The target is a bacterial DUF2200 domain-containing protein.

Target sequence: MDTVIYWFTGYDKEGLQAQLEKEVDIETFFAEAPQMHPNASKIKGVVCGVRVEEIADPLMQKIRWLDKLVDELAKGKAMEKVLRS

Starting binder sequence: SFRARMIAAIRKALAEAEAEAAEAKDEKEGKKTLNFLFLLLLKMIVGPISYRSYINVLEKLKSSKPQYKRVINHLIKDAKDFKKNHGGDADDNQ

The two are predicted to dock like this:
Amino acid sequence: MDTVIYWFTGYDKEGLQAQLEKEVDIETFFAEAPQMHPNASKIKGVVCGVRVEEIADPLMQKIRWLDKLVDELAKGKAMEKVLRS
Amino acid sequence: SFRARMIAAIRKALAEAEAEAAEAKDEKEGKKTLNFLFLLLLKMIVGPISYRSYINVLEKLKSSKPQYKRVINHLIKDAKDFKKNHGGDADDNQ
């Protein structure tokens, strides 16, 4: 499951753990991400009643993009389909 | 599994915090709960979770961050209710 975080943000395990230990806010977490995945914009669909591609606030969209990936894994979607190519 | 169910509970709380932040009189205060839950979600995604470890993490957070006591208590109650109804015989070390 943590693979989606690495794919989405470009963090590795050590970098992710460092940010969690610092307790950075969400804005800092994404601003300091080594590489937001260019295919993140291909993440589409509804999660928790919200269509992720229609979210205007860029920060809220990133949160919902990650939430969509987690939801797809929880529903049994194959990792190669979750990780947009 | 217990891990998947607790992650789902945190994700639900996160969605509720987003709605509250959008309607909050104090937008900065509404975002604090959102930040707390997002970091908690990431910690639970990257780490192994058992019932005992999850409750222990939440109880420590309630002590160190009492401003989030309401949402933490909700997550603790949800975990206890789930374990009672579904995972009472499950291995809570997994």

All structures and changes in binding described here come from a computational model that evaluates predicted interfaces, and none has been measured.

## Trial 1: R11K

The replacement R11K, in the binder's first helix, is computed to be strongly unfavorable. Arg11 forms salt bridges with the target's Asp67 and Asp71 and packs against Val70 and Asp71. Lysine keeps the salt bridges but packs only against Asp67. Positive charge alone therefore seems insufficient, and arginine's longer reach and flat guanidinium group probably matter too. The starting design remains the running best.

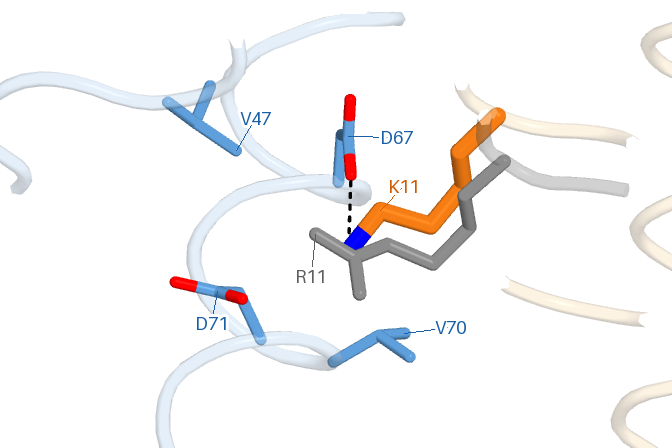
R11K near the target's Asp67, Val70 and Asp71, with the old side chain in gray, the new one in orange and target residues in blue. These views use one predicted model apiece and draw its polar contacts as dashes; a bond that most other predictions lack is treated as absent in the text.

## Trial 2: E18M

With E18M, also in the first helix, the binder is predicted to bind more tightly. Glu18 lies against the target's Met60 and Arg64 and forms a salt bridge with the latter. Methionine gives up that bridge, keeps both packing contacts and adds Ile63. A flexible, nonpolar chain appears to suit this largely hydrophobic patch better than a carboxylate. This variant becomes the running best.

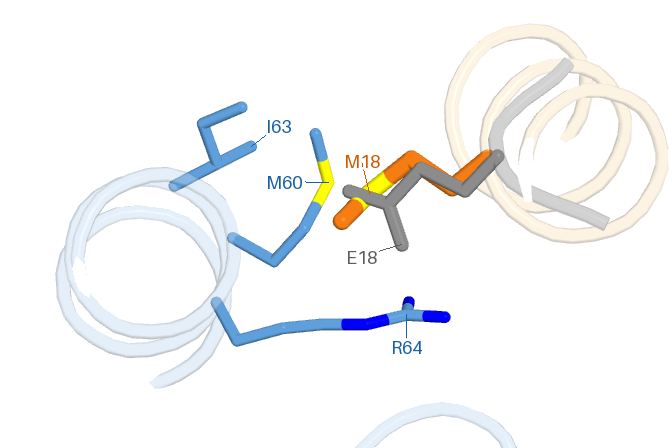
E18M beside the target's Met60, Ile63 and Arg64.

## Trial 3: L14G, L34N, F38A

Computed binding goes down sharply with L14G, L34N and F38A. In the binder's second helix, Phe38 nestles among the target's Ile26, Phe29, Phe30, Ile63 and Leu66, whereas alanine reaches only the isoleucines. Asn34 trades leucine's packing on the target's Ile26 and Met60 for a hydrogen bond to Arg64, and Gly14 only grazes the target. Lost hydrophobic burial is a likely cause, though the replacements cannot be judged separately. None is kept.

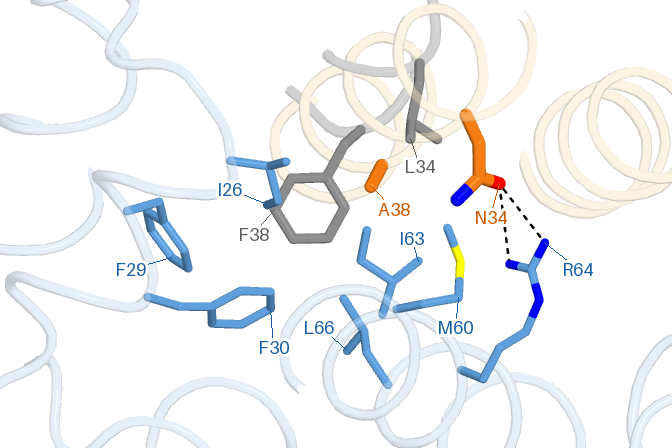
F38A and L34N among the target's Ile26, Phe29, Phe30, Met60, Ile63, Arg64 and Leu66.

## Trial 4: L34Y, F38L, L42F

Together, L34Y, F38L and L42F are predicted to be highly damaging. The binder shifts, and its Phe42 leaves the leucine's site at the target's Ile5 and Leu20 to cover Ile26, Phe29 and Phe30, previously partners of binder Phe38. Binder Leu38 now meets the target's Met60 and Ile63, while Tyr34 hardly reaches the surface. Hydrophobic side chains evidently need the right shape in the right place. The running best is unchanged.

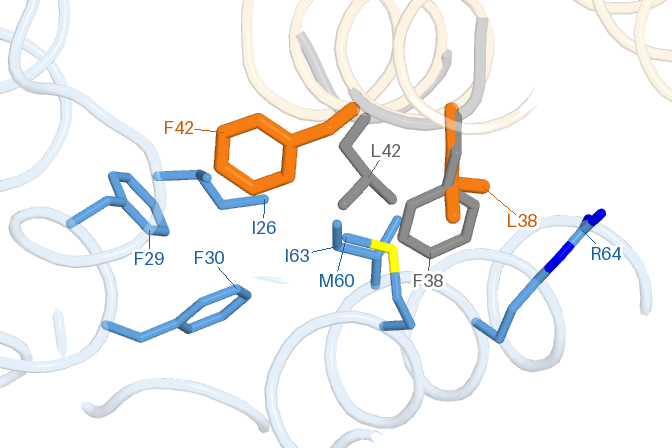
L42F and F38L near the target's Ile26, Phe29, Phe30, Met60 and Ile63, with the old binder laid onto the new pose.

## Trial 5: N93D

N93D is predicted to be neutral. The position lies in the binder's C-terminal tail, where neither asparagine nor aspartate makes lasting contact with the target, so the added charge has no evident partner. The replacement is not adopted.

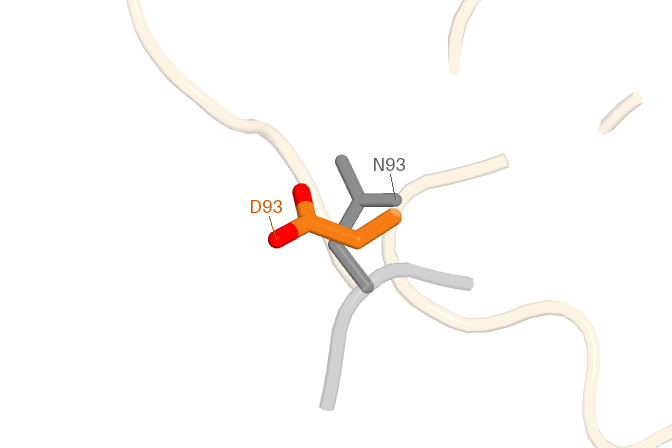
N93D, with no target residue close enough to be drawn.

## Trial 6: R11N, M18L, L39F

A variant carrying R11N, M18L and L39F is predicted to bind more weakly. Binder Asn11 hydrogen-bonds to the backbone of the target's Asp67 and still touches Val70, but the salt bridges are gone. Leu18 lacks methionine's contact with target Met60. Binder Phe39 exchanges the target's Glu23 for a broad patch of Leu20, Val24, Asp25, Ile26 and Phe29, apparently without making up for the losses. The running best stands.

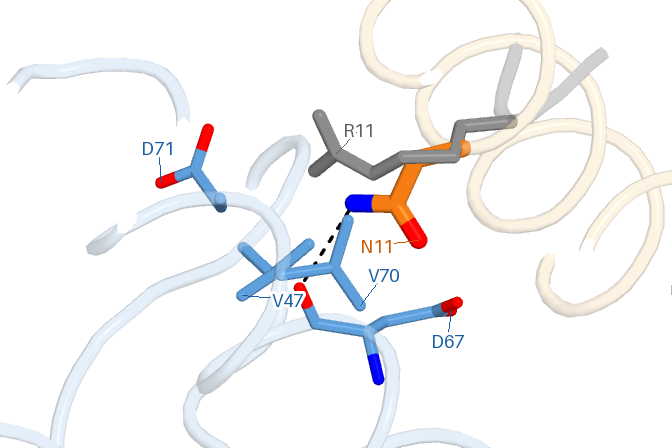
R11N beside the target's Val47, Asp67, Val70 and Asp71.

## Trial 7: R11G, F38G, L42Y

The combination of R11G, F38G and L42Y is computed to be very unfavorable. The model cannot place this binder reliably, so its contacts are unknown. The glycines remove the binder's Arg11 and Phe38 side chains and tend to weaken helices, while tyrosine brings bulk and a hydroxyl to a nonpolar site. Any of these could contribute, and all are discarded.

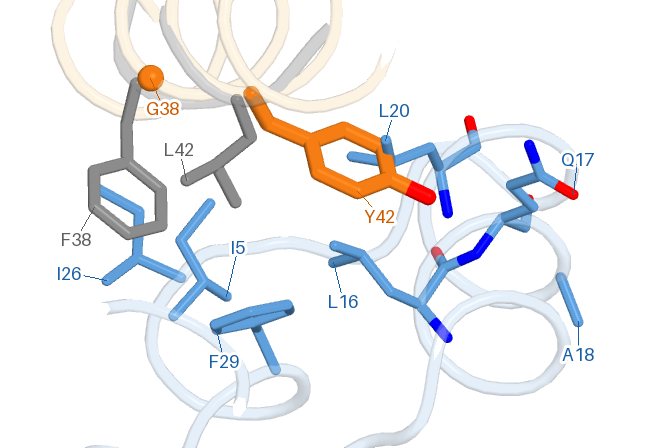
L42Y and F38G near the target's Ile5, Leu16, Leu20, Ile26 and Phe29, with the variant laid onto the earlier design's pose.

## Trial 8: A22E

Computed binding is essentially unchanged by A22E. Although position 22 belongs to the binder's first helix, neither residue engages the target steadily, and the glutamate can presumably stay in solvent. The running best retains alanine.

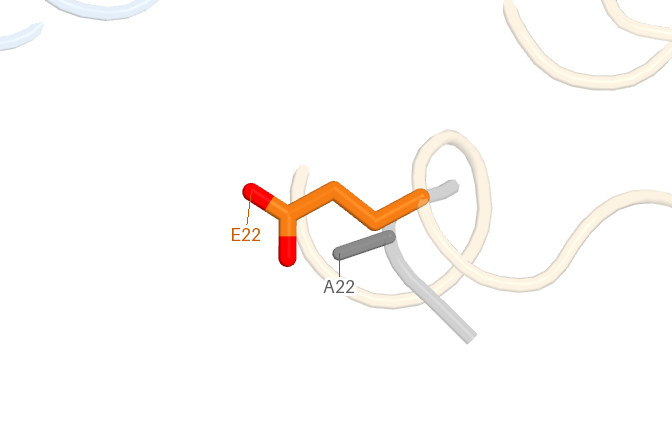
A22E, which has no target residue near enough to show.

## Trial 9: E27P, L34R, L39P

The second-helix replacements E27P, L34R and L39P are predicted to be beneficial as a group. Binder Arg34 keeps leucine's contact with the target's Met60 and exchanges Ile26 for Ile63. It forms no salt bridge, so its long aliphatic stem may be the useful part. Binder position 27 stays clear of the target, and Pro39 leaves the target's Glu23 and merely brushes Leu20. Binder Asn35 also loses its contact with target Asp25 and its hydrogen bond to the Ile26 backbone.

These contacts do not readily explain the gain, particularly as proline usually strains a helix. All three replacements join E18M in the new running best.

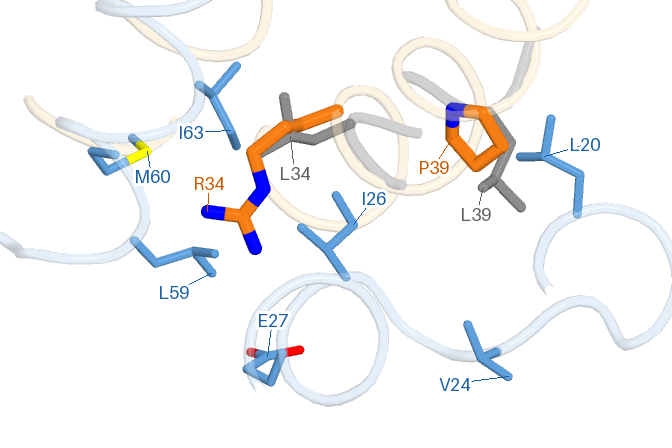
L34R and L39P near the target's Leu20, Ile26, Met60 and Ile63.

## Trial 10: L14V, A22F, L42I

L14V, A22F and L42I are jointly predicted to be deleterious. Binder Phe22 gains packing on the target's Leu59, Met60 and Ile63, Ile42 swaps target Phe29 for Leu16, and Val14 has no stable contact. The pose also moves, separating binder Arg11 from target Asp71 and binder Ile7 from target Met1. The new contacts may come at the expense of more valuable ones, and the variant is set aside.

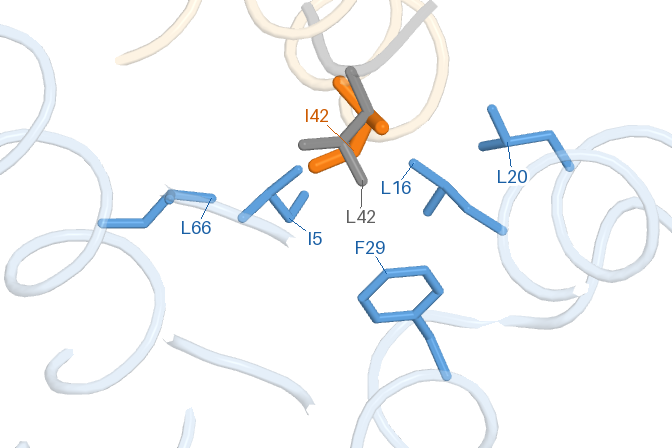
L42I among the target's Ile5, Leu16, Leu20, Phe29 and Leu66.

## Trial 11: R11K, L14V, R34K

With R11K, L14V and R34K, computed binding falls steeply. No dependable pose emerges from which to read contacts. Each replacement looks conservative, but each shortens a binder side chain, and R11K alone was already very costly in trial 1. The running best does not change.

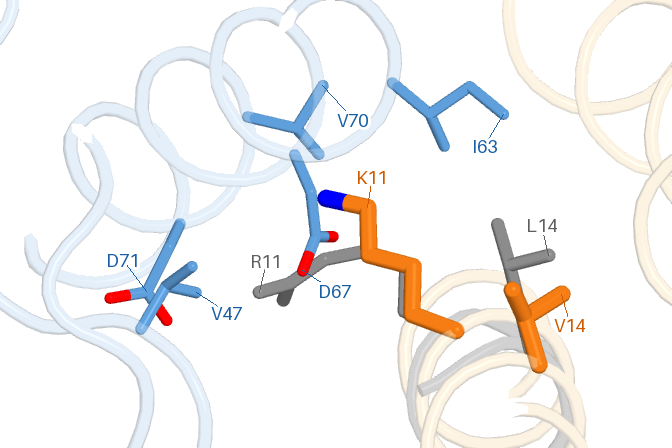
R11K and L14V near the target's Ile63, Asp67, Val70 and Asp71, with the variant overlaid on the earlier design's pose.

## Trial 12: I45W

I45W, in the second helix, is predicted to be severely damaging. Ile45 fits against the target's Met1, Asp2 and Ile5. Tryptophan lets go of Asp2 and extends to Leu66 and Val70. Meanwhile, binder Val46 also loses target Asp2, and binder Lys65 loses its salt bridge with target Glu23. The large ring probably disturbs the fit of its neighbors, so isoleucine stays.

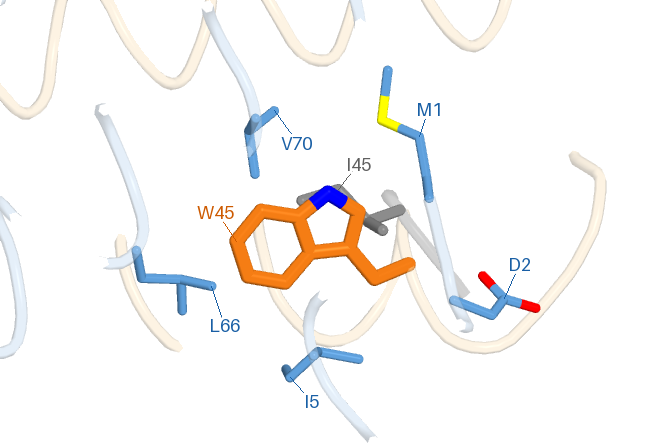
I45W beside the target's Met1, Asp2, Ile5, Leu66 and Val70.

## Trial 13: M18E, L42S, I45K

The binder is predicted to bind far more weakly with M18E, L42S and I45K. Its position on the target becomes uncertain, leaving only the old contacts as a guide. M18E undoes the gain of trial 2, while the other replacements put polar groups where binder Leu42 and Ile45 covered the target's Met1, Ile5, Leu20 and Phe29. Losing so much nonpolar surface plausibly explains the result. None is carried forward.

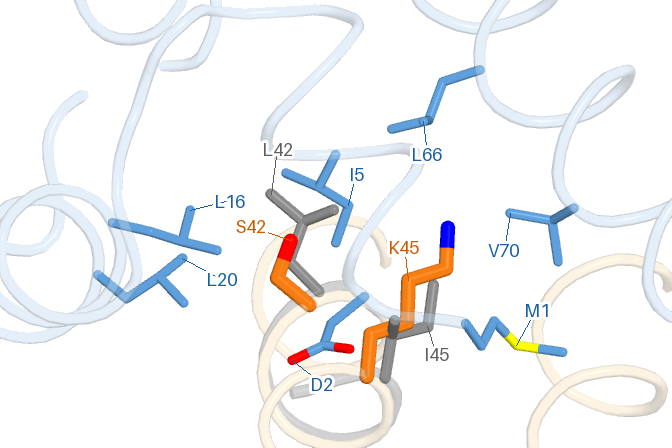
I45K and L42S near the target's Met1, Asp2, Ile5 and Leu20, with the variant placed on the earlier design's pose.

## Trial 14: R34Y

On its own, R34Y is computed to be unfavorable. Tyrosine retains the target's Ile63 but touches Ile26 in place of Met60. A rigid ring may be less able than arginine's flexible chain to lie across Met60 and Ile63 together. The running best keeps Arg34.

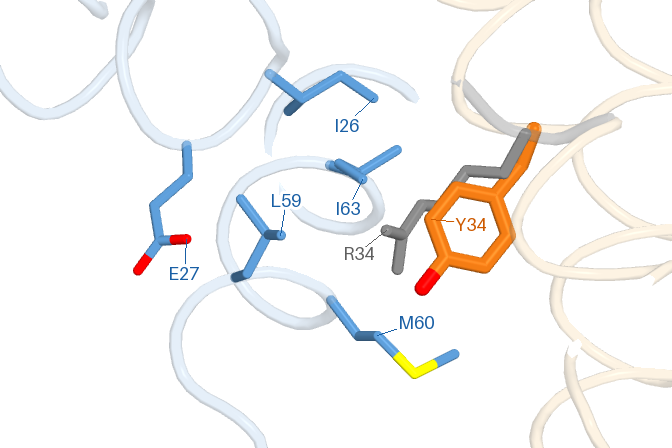
R34Y near the target's Ile26, Met60 and Ile63.

## Trial 15: R11W, A15L, A21S

R11W, A15L and A21S together are predicted to be strongly deleterious. Binder Trp11 packs on the target's Met1 and Val70 but cannot form arginine's salt bridges. Leu15 meets target Leu66, Asp67 and Val70 instead of Cys48, and Ser21 loses alanine's faint touch on target Met60. In the shifted pose, binder Lys12 pairs with target Asp71, but binder Met18 leaves target Met60 and Ile63. The added bulk seems to push the first helix out of register, and the variant is dropped.

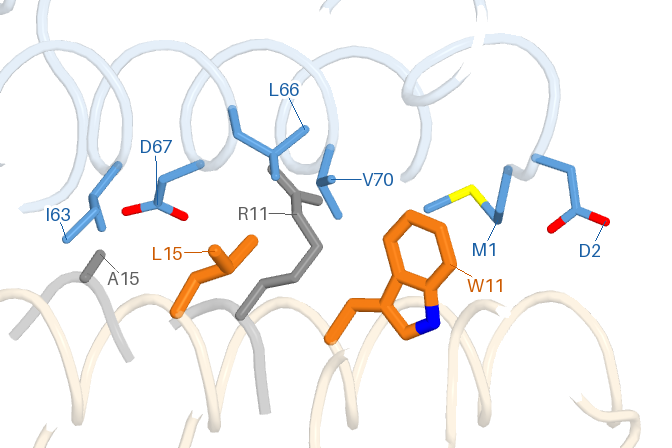
R11W and A15L near the target's Met1, Leu66, Asp67 and Val70, with the old binder superimposed on the new pose.

## Trial 16: L14Q, R34Y, N35P

Computed binding goes down greatly with L14Q, R34Y and N35P. The predicted arrangement is too uncertain to yield contacts. R34Y was already unfavorable alone, glutamine makes binder position 14 polar, and proline may distort the second helix where Asn35 rested on target Ile26. The individual shares are unknown, and the running best is retained.

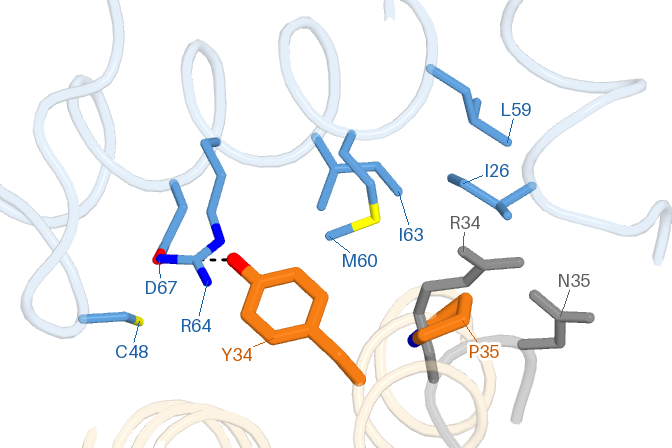
R34Y and N35P with the target's Ile26, Met60, Ile63 and Arg64.

## Trial 17: M18W

The single replacement M18W is computed to be highly unfavorable. Tryptophan abandons the target's Met60, Ile63 and Arg64, instead packing on Ile26 and hydrogen-bonding to Asp67. As the pose shifts, the binder's Ile7, Arg34 and Asn35 lose contacts as well. The site appears to accept a slender chain but not a broad ring, so Met18 remains.

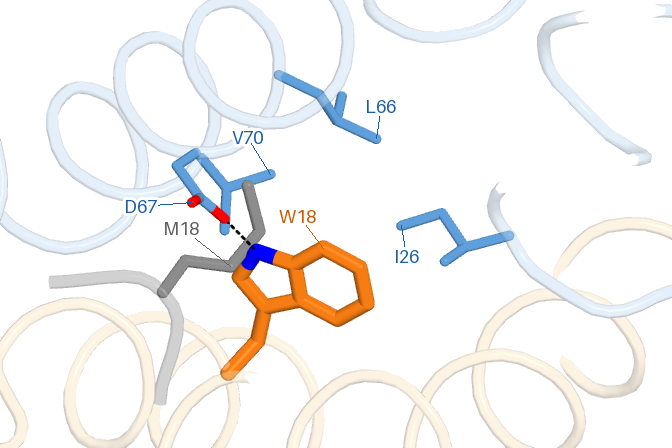
M18W near the target's Ile26, Leu66, Asp67 and Val70, with the old binder laid onto the new pose.

## Trial 18: L14A

L14A is predicted to be very damaging. Leu14 only skims the target's Ile63, and alanine makes no steady contact, so the direct loss is small. However, binder Ala15 also loses target Cys48, and binder Met18 loses target Met60 and Ile63. Leucine may support the first helix and hold its neighbors in place, which would fit the poor predictions for the variants with glycine, valine or glutamine here. Leu14 is kept.

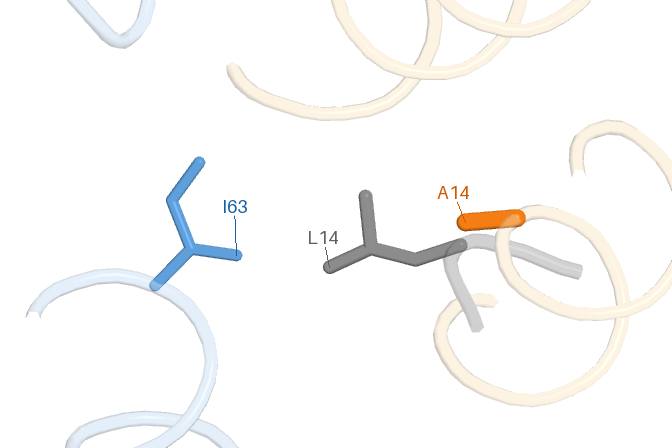
L14A beside the target's Ile63.

## Trial 19: R34L

Restoring the original leucine with R34L gives a design predicted to bind more weakly. Leu34 touches the target's Met60 but not Ile63, although binder Asn35 regains its hydrogen bond to the backbone of target Ile26. Like tyrosine, leucine fails to span Met60 and Ile63. This suggests that Arg34 contributed to the gain in trial 9, while the role of the prolines remains unresolved. Arginine stays.

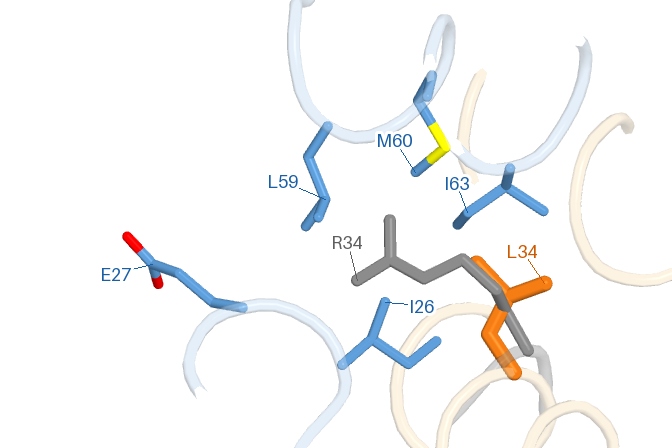
R34L near the target's Ile26, Met60 and Ile63.

## The final design and what the target favors

The best design overall comes from trial 9 and carries E18M, E27P, L34R and L39P. It is predicted to bind much more tightly than the starting design, and its interface is modelled with confidence.

Final binder sequence: SFRARMIAAIRKALAEAMAEAAEAKDPKEGKKTRNFLFPLLLKMIVGPISYRSYINVLEKLKSSKPQYKRVINHLIKDAKDFKKNHGGDADDNQ

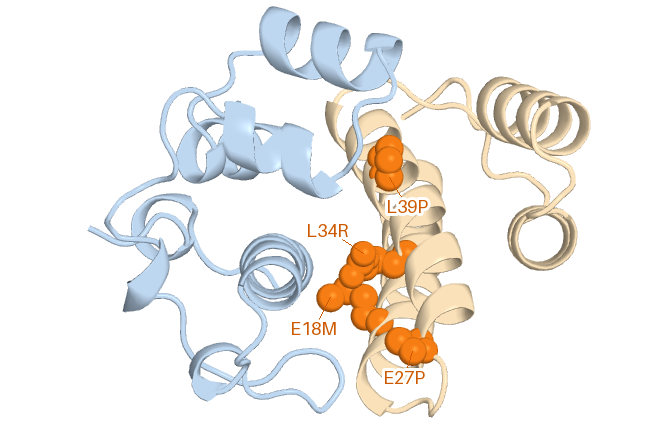
The final complex, with the target in pale blue, the binder in pale orange and the side chains that differ from the start as orange spheres.

The predictions favor two binder helices covering a mostly hydrophobic surface, with charge pairs at its edges. On the first helix, position 11 prefers arginine, which pairs with the target's Asp67 and Asp71 while packing on Val70. Position 18 prefers slender, nonpolar methionine against the target's Met60, Ile63 and Arg64. Leucine is favored at binder position 14 despite its slight contact.

On the second helix, long, flexible arginine at position 34 does better than leucine or tyrosine across the target's Met60 and Ile63, and compact isoleucine at 45 suits the site formed by the target's Met1, Asp2 and Ile5. Binder Phe38 fills the patch around the target's Phe29 and Phe30, with binder Leu42 alongside on target Ile5 and Leu20. Both look worth keeping, although they were changed only in combinations.

The predictions disfavor tryptophan at binder positions 18 and 45, a smaller residue at 14, and combinations that shrink the hydrophobic core or make it polar. Added charges away from the interface, at binder positions 22 and 93, make little computed difference. Above all, a new contact appears to be worth little if it displaces the ones already holding the binder in place.